Scientist: What surface of the target does the binder cover?

Colleague: A mostly helical face of a DNA-binding MarR family regulator from Actinomycetes, with a hydrophobic patch bordered by arginines. The structures, and every gain, loss or tie, are computed estimates rather than measurements.

Scientist: Here is the target: MSTGPRPASAAFLLMALGRRVREEVEGALKDEGIAMRHLSALGHLAPHPGLSYSELARRAGVTPQSMQSTLAALEARGAVARDTDPGRGRTAELHVTTEGARLRRVGTDIITGIDERLRARLDDATYGTLTEALSTLFREDP

And the starting binder: GGYGIADEVRELERQGNPDLEDIYNLMFWAILALDQLDRDDDDDDDDRRRRRADAERALALLAELARERAR

A model of the two together, with the target as the first chain:
């Protein structure tokens, strides 16, 4: 067998591991009743309270309808709330609540937990080498 | 183009020493934006290219910030 029993291709491994990590993240978010799009919306809104649906959608690179639907779901569960000054023109009146901040932390905790498991399986030095290699691959080259 | 995800990352960078929560939340955002582009079969090819370039640039910047934070 020319390839042996394990994949030798870095590209194949990245595809397979990326899918596994993504599924783990999405599953853990689903247990909280949210998806990645909810965390994305919270991430855009948290530093810029009061942005309109249109502005948030433009910043997120999604349609206004998609952003509106996501924000409505977050509002319904108390993760975003309207600003007390809604009549100040055309800007959005939304902000992230304490529950919204908790959901953002859930996202961070999921990632940190995955990283801890990776680190435990590889040891500290190998984990460091891996993250350096991955960061190098993401680096924009002028 | 207009304001995008990469601009949010640069703004986070200017605040100095961003925490991992902010970095990870922007990463979720950039990954989702790329997923949306893969599903969007719109006629506006220039806009799709701009949004893809923005999301890819954001990911590159975020990877550097995460590396620096982990030192």
């Amino acid at each position: 067998m020319s390839t042996g029993p394990r994949p030798a291709s870095a590209a194949f491994l990245l595809m397979a591991l990326g899918r596994r990590v993504r599924e783990e993240v999405e599953g853990a978010l689903k247990d909280e009743g949210i998806a990645m799009r909810h965390l994305s919306a919270l991430g855009h809104l948290a530093p810029h309270p009061g942005l309109s649906y249109s502005e948030l959608a433009r910043r997120a690179g999604v349609t206004p309808q998609s952003m509106q639907s996501t924000l409505a779901a977050l509002e319904a569960r108390g993760a975003v709330a309207r600003d007390t000054d809604p009549g100040r023109g055309r800007t959005a009146e939304l902000h992230v609540t304490t529950e919204g901040a908790r959901l953002r932390r859930v996202g961070t905790d999921i990632i940190t937990g995955i990283d801890e498991r990776l680190r435990a399986r590889l040891d500290d030095a190998t984990y460091g080498t891996l993250t350096e290699a991955l960061s190098t691959l993401f680096r924009e080259d002028p | 183009g207009g304001y995008g995800i990469a601009d949010e990352v640069r703004e986070l960078e200017r605040q100095g020493n961003p925490d991992l929560e902010d970095i990870y939340n922007l990463m979720f955002w950039a990954i989702l934006a790329l997923d949306q582009l893969d599903r969007d079969d719109d006629d506006d090819d220039d806009d799709r290219r701009r949004r893809r370039a923005d999301a890819e640039r954001a990911l590159a910047l975020l990877a550097e910030l995460a590396r620096e934070r982990a030192r």

Our template is always the best design so far. What about I5L/E8K/I31L?

Colleague: Binder I5 grazes target R59 and A60, E8 pairs with target R59 and hydrogen-bonds to H48, and I31 rests on target M36. Predicted binding is much weaker, with no reliable placement. Lysine may repel R59, though that mutation isn't isolated.

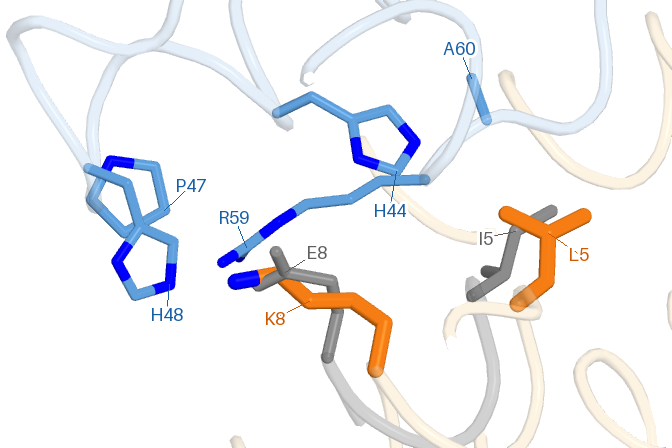
E8K and I5L near target H48, R59 and A60, with old side chains gray, new ones orange and target residues blue. Throughout, dashed lines are the polar contacts of just the one model drawn; the description keeps to bonds found in a majority of the models.

Scientist: And R67Y, on the third helix?

Colleague: R67 forms a salt bridge with target E132 and touches S135. The modelled interface deteriorates, and the pose becomes uncertain, perhaps because tyrosine cannot keep that charge pair.

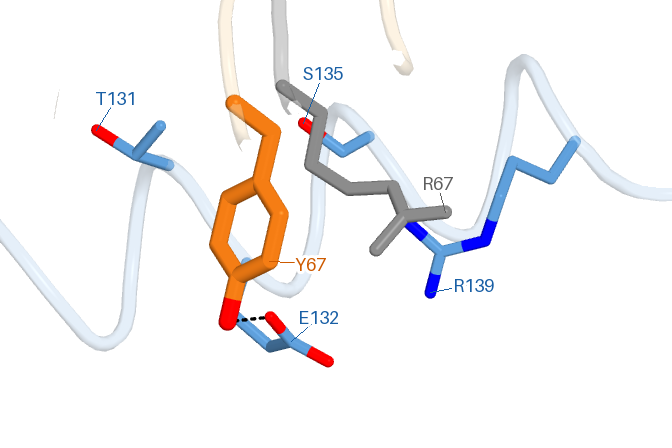
R67Y beside target E132, S135 and R139.

Scientist: What does W29L do?

Colleague: W29, on the second helix, contacts target S40, H44, R59 and A60, hydrogen-bonding to H44 and the A60 backbone. The swap is predicted to boost binding and becomes the template. Leucine sits against S40, G43 and H44, while binder Y3 gains contacts with target H48 and R58. Less bulk may let the binder settle differently.

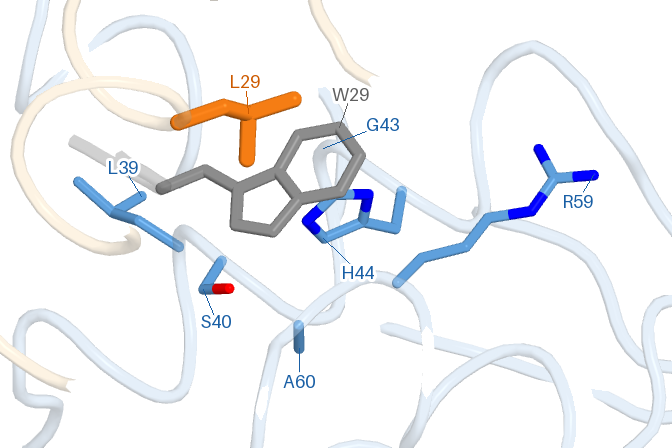
W29L among target S40, G43, H44, R59 and A60.

Scientist: How about L29F/R39S/A60L?

Colleague: L29 occupies that same site, binder R39 lies near target R22, and binder A60 skims target F138. Predicted binding is far weaker, without a dependable pose. Phenylalanine may crowd the site, but the larger tryptophan docked there, so size alone can't explain it.

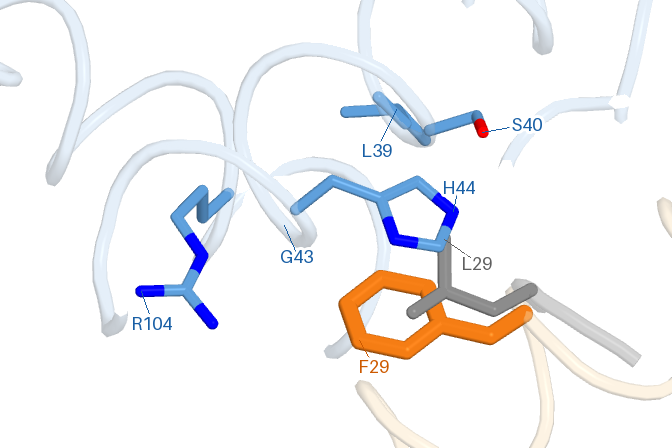
L29F beside target S40, G43 and H44.

Scientist: And E8R/D35E/R39S?

Colleague: E8 hydrogen-bonds to target H48, D35 pairs with target R22, and R39 sits near that arginine. The modelled interface deteriorates. E35 keeps the bridge but nears target E26, and S39 has no stable partner. R8 reaches the target's G43 backbone but approaches R104, so like charges may contribute.

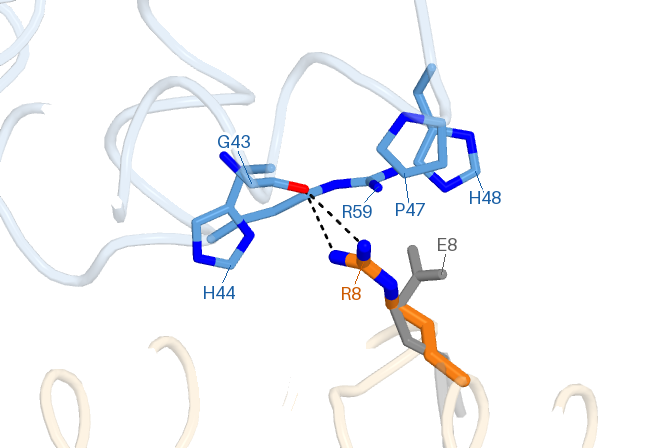
E8R near target G43, P47, H48 and R59.

Scientist: What about F28I/L32N/A60I?

Colleague: F28 nestles among target V25, M36, L39, G107, T108 and I111. L32 meets target M36 and S40, and A60 skims F138. Predicted binding is weaker, although N32 hydrogen-bonds to S40 and I60 leans on F138 and R139. I28 loses V25, T108 and I111, suggesting it underfills the hydrophobic patch.

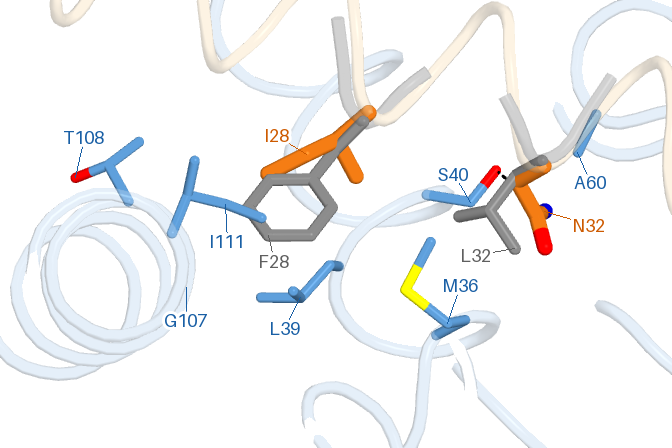
F28I and L32N near target M36, L39, S40 and I111.

Scientist: And E21D/N25D/A60K?

Colleague: E21 touches target R105 and T108, N25 touches R104, and A60 lies by F138. The set is predicted to diminish binding. D25 gains a bridge to R104 and K60 reaches target F138, R139 and E140, but D21 only brushes T108. No single cause stands out.

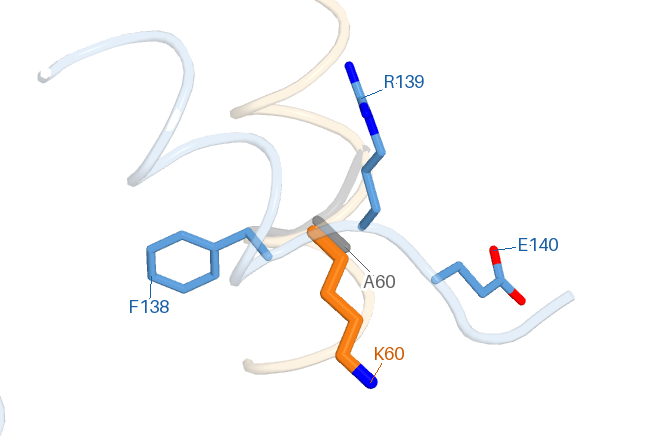
A60K beside target F138, R139 and E140.

Scientist: What happens with I5S?

Colleague: I5, on the first helix, only grazes target H44. The modelled interface deteriorates sharply. Serine finds no lasting partner, and binder Y3, E8 and F28 each lose contact with part of the target. Isoleucine may help position this end of the binder.

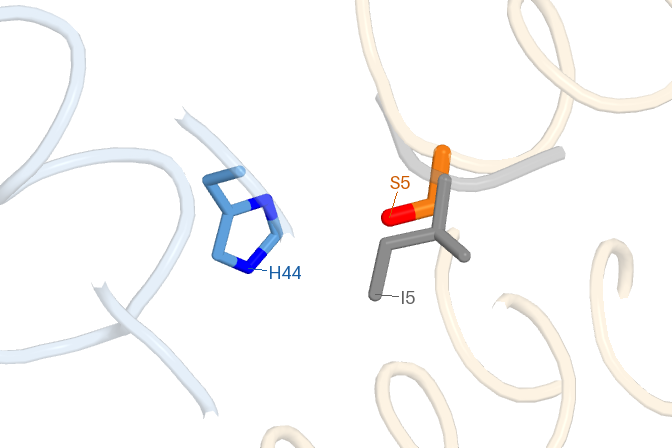
I5S near target H44.

Scientist: And Y3N/E8Q/I31Q?

Colleague: Y3 lies against target H48 and R59 and bonds through its backbone to R58. E8 bonds to H48, and I31 brushes R22. Predicted binding is weaker. N3 and Q8 only skim the target and Q31 has no steady partner, so losing the hold around H48 may matter.

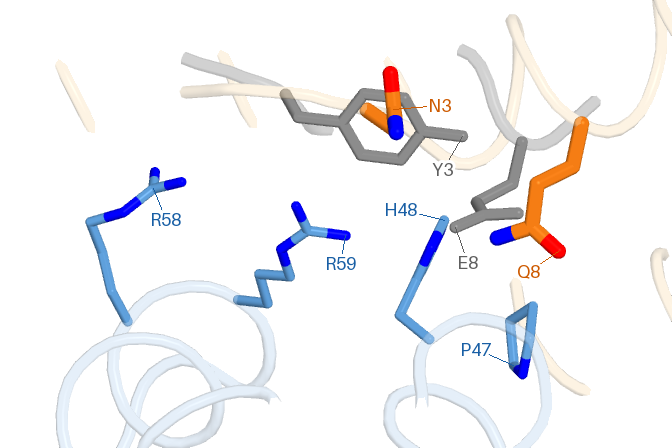
Y3N and E8Q near target P47, H48, R58 and R59.

Scientist: What about L59R?

Colleague: Binder L59 rests on target F138. Arginine is predicted to diminish binding greatly, leaving no trustworthy pose. A charge probably suits this nonpolar contact poorly.

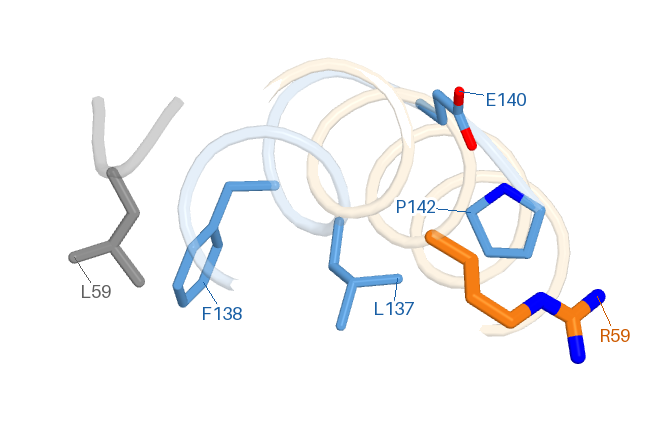
L59R, laid onto the template's pose, near target L137 and F138.

Scientist: And Y3D/Y24F/R51S?

Colleague: Y3 has those same partners, Y24 lies on target T108 and I111 and hydrogen-bonds to D115, and R51 contacts target R58. The modelled interface deteriorates. D3 and S51 still bond to R58, but D3 gives up H48 and R59, and F24 lacks the hydroxyl for D115. Either loss could contribute.

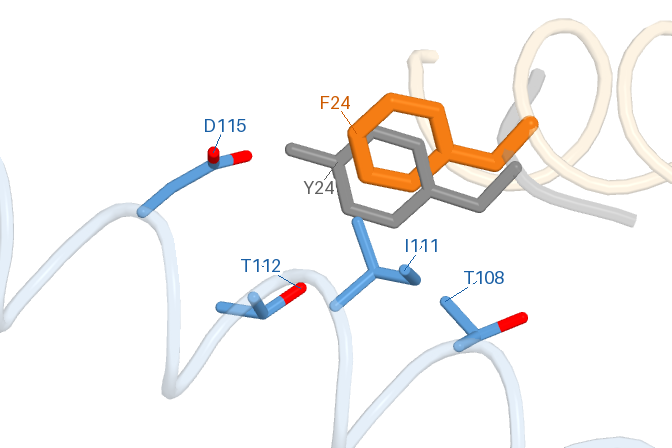
Y24F beside target T108, I111 and D115.

Scientist: How does L29P fare?

Colleague: L29 sits against target S40, G43 and H44. Predicted binding is much weaker. Proline keeps S40 and H44, but lacks a backbone NH and probably distorts the helix.

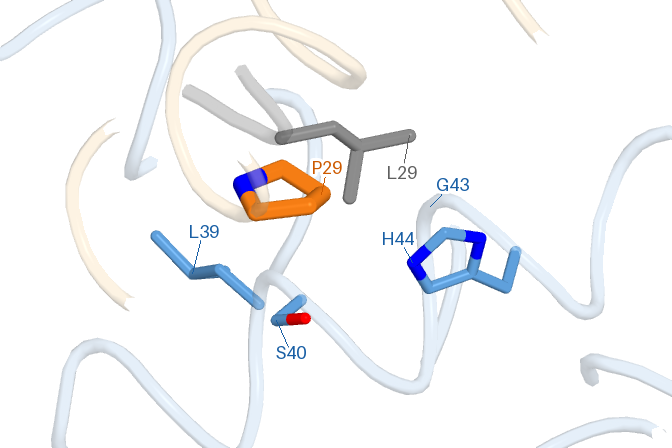
L29P near target S40, G43 and H44.

Scientist: And E21D/L29S/L32D?

Colleague: E21 touches target R105 and T108, L29 covers the S40 site, and L32 meets M36 and S40. The modelled interface improves, giving a new template with a shifted pose. D21 hydrogen-bonds to T108, S29 to S40 and H44, and D32 meets M36 and R37. Binder I5 now forms a backbone bond with target R59. Serine plausibly suits its polar neighbors, but the credit is shared.

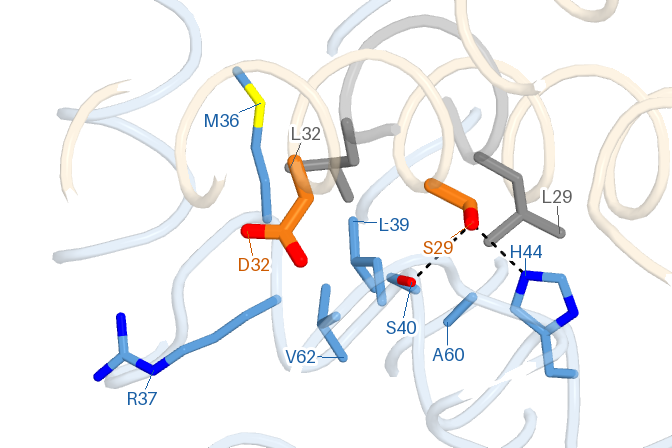
L29S and L32D near target M36, R37, S40 and H44.

Scientist: What about E8D/D35Y/Q36D?

Colleague: E8 now touches target H44 and pairs with R59, D35 pairs with R22, and Q36 contacts target V62 and S66. Predicted binding is about the same, so the template stays. D8 adds a hydrogen bond to H44, Y35 trades its bridge for packing on R22 and M36, and D36 disengages. These may cancel out.

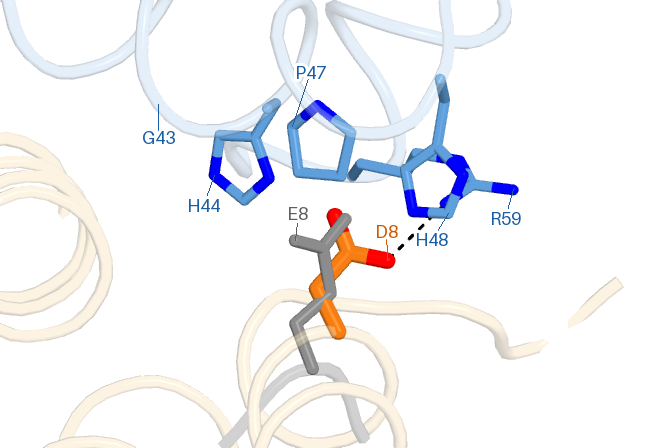
E8D beside target H44 and R59.

Scientist: And G1Q?

Colleague: G1 just brushes target R58. The modelled interface is essentially unchanged, and the template stands. Glutamine makes no lasting contact, as might be expected at a loose terminus.

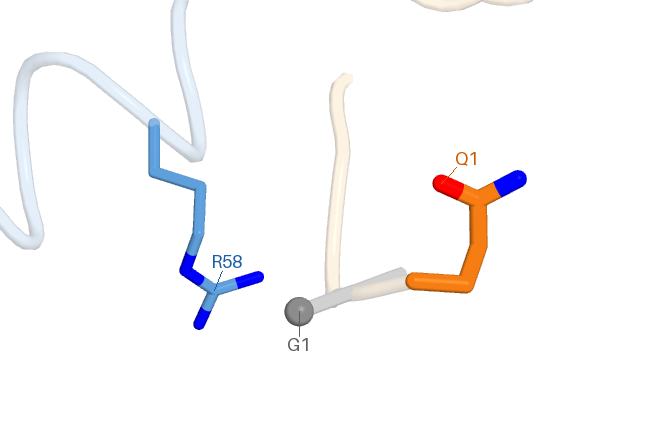
G1Q near target R58.

Scientist: What about G2P/E8D/D32W?

Colleague: G2 has no steady partner, E8 meets target H44 and R59, and D32 touches M36 and R37. Predicted binding is stronger, and this mutant becomes the template. P2 grazes R58, D8 bonds to H44 while keeping R59, and W32 lies against target R37 and V62. Broader packing and a stiffer loop could both help.

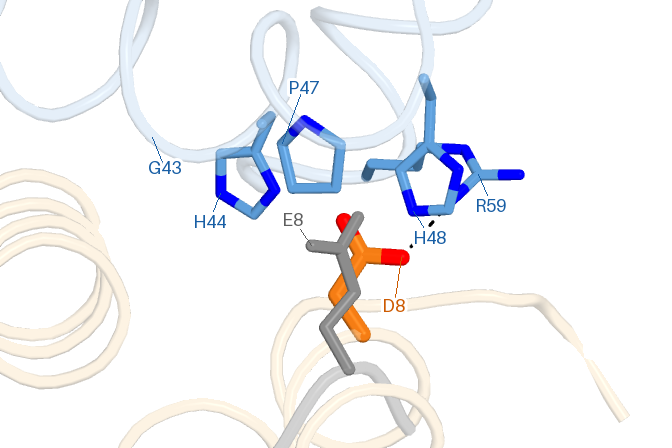
E8D with target H44, H48 and R59.

Scientist: And D8A/D21Q/Y24K?

Colleague: D8 holds target H44 and R59, D21 pairs with R105 and bonds to T108, and Y24 covers T108 and I111. The modelled interface deteriorates badly. K24 keeps that packing and bonds to target T112, but A8 and Q21 lose their salt bridges, a likely cost on this arginine-rich face.

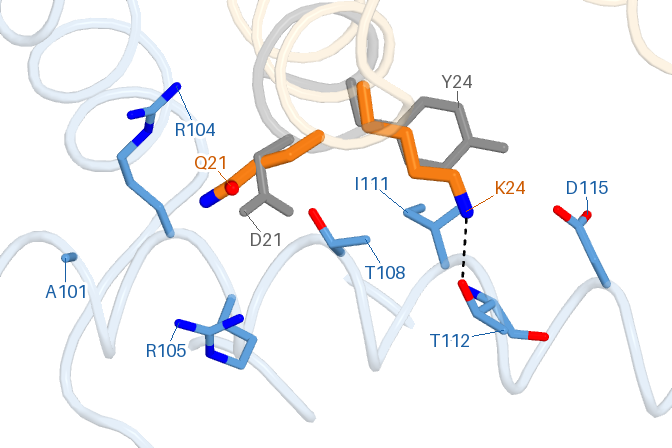
Y24K and D21Q near target R105, T108, I111 and T112.

Scientist: How about Y3W/D22Y/F28M?

Colleague: Y3 contacts target R58 and R59, D22 pairs with R104, and F28 fills the hydrophobic patch. Predicted binding is far weaker. W3 loses the R58 bond, Y22 loses the bridge, and M28 retains only L39 and I111. Each may take a toll.

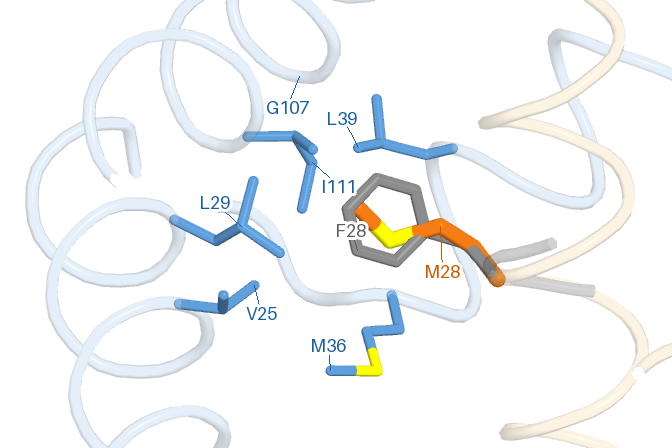
F28M among target V25, M36, L39 and I111.

Scientist: And N25E/S29Y/R67E?

Colleague: N25 hydrogen-bonds to target R104, S29 to S40 and H44, and R67 pairs with E132. This mutant is predicted to diminish binding markedly. E25 and E67 bridge to target R104 and R139, and Y29 bonds to the L39 backbone. But the pose shifts and binder I5 loses R59 and A60, possibly because the ring displaces the helix.

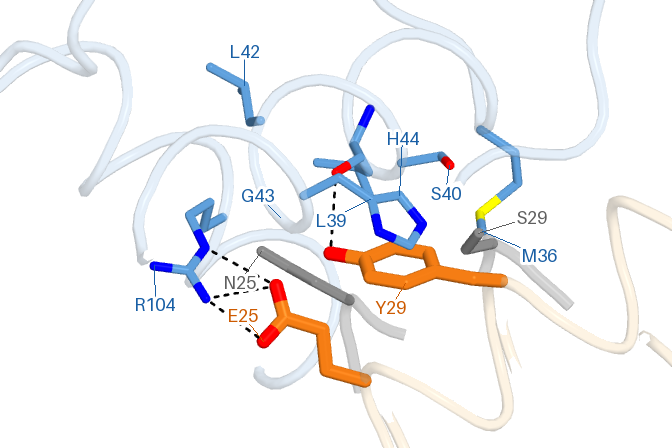
S29Y and N25E near target L39, S40, H44 and R104.

Scientist: Which design comes out best?

Colleague: The one carrying G2P/E8D/E21D/W29S/L32W relative to the start. Its predicted binding is far stronger, with a confidently modelled interface.

Its sequence is: GPYGIADDVRELERQGNPDLDDIYNLMFSAIWALDQLDRDDDDDDDDRRRRRADAERALALLAELARERAR

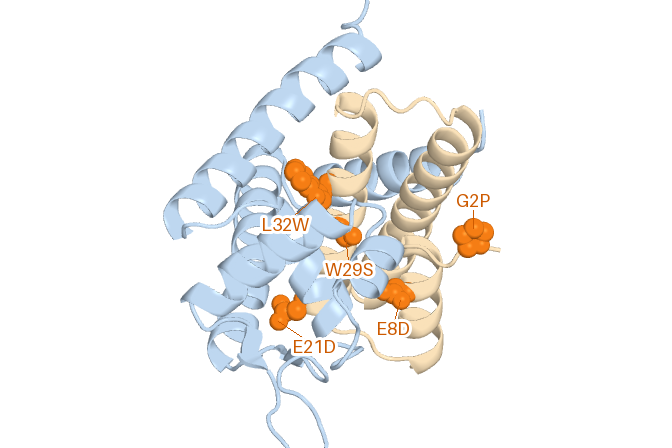
The final complex, with the target pale blue, the binder pale orange and side chains that differ from the start as orange spheres.

Scientist: So what does this target want?

Colleague: The predictions favor binder F28 in the patch around target M36, L39 and I111, with Y24 alongside and W32 against target R37 and V62. Binder position 29 does best with something smaller than an aromatic ring: leucine, or serine bonding to target S40 and H44. Acids at binder 8, 21, 22 and 35 meet target R59, R105, R104 and R22. At the edges, they favor binder Y3 and I5 near target R59, binder L59, and R67 facing target E132.

They disfavor serine at binder 5, proline at 29, arginine at 59 and tyrosine at 67, each tested alone. Less certainly, since other mutations came along, avoid removing the acid at 8 or the ring at 28.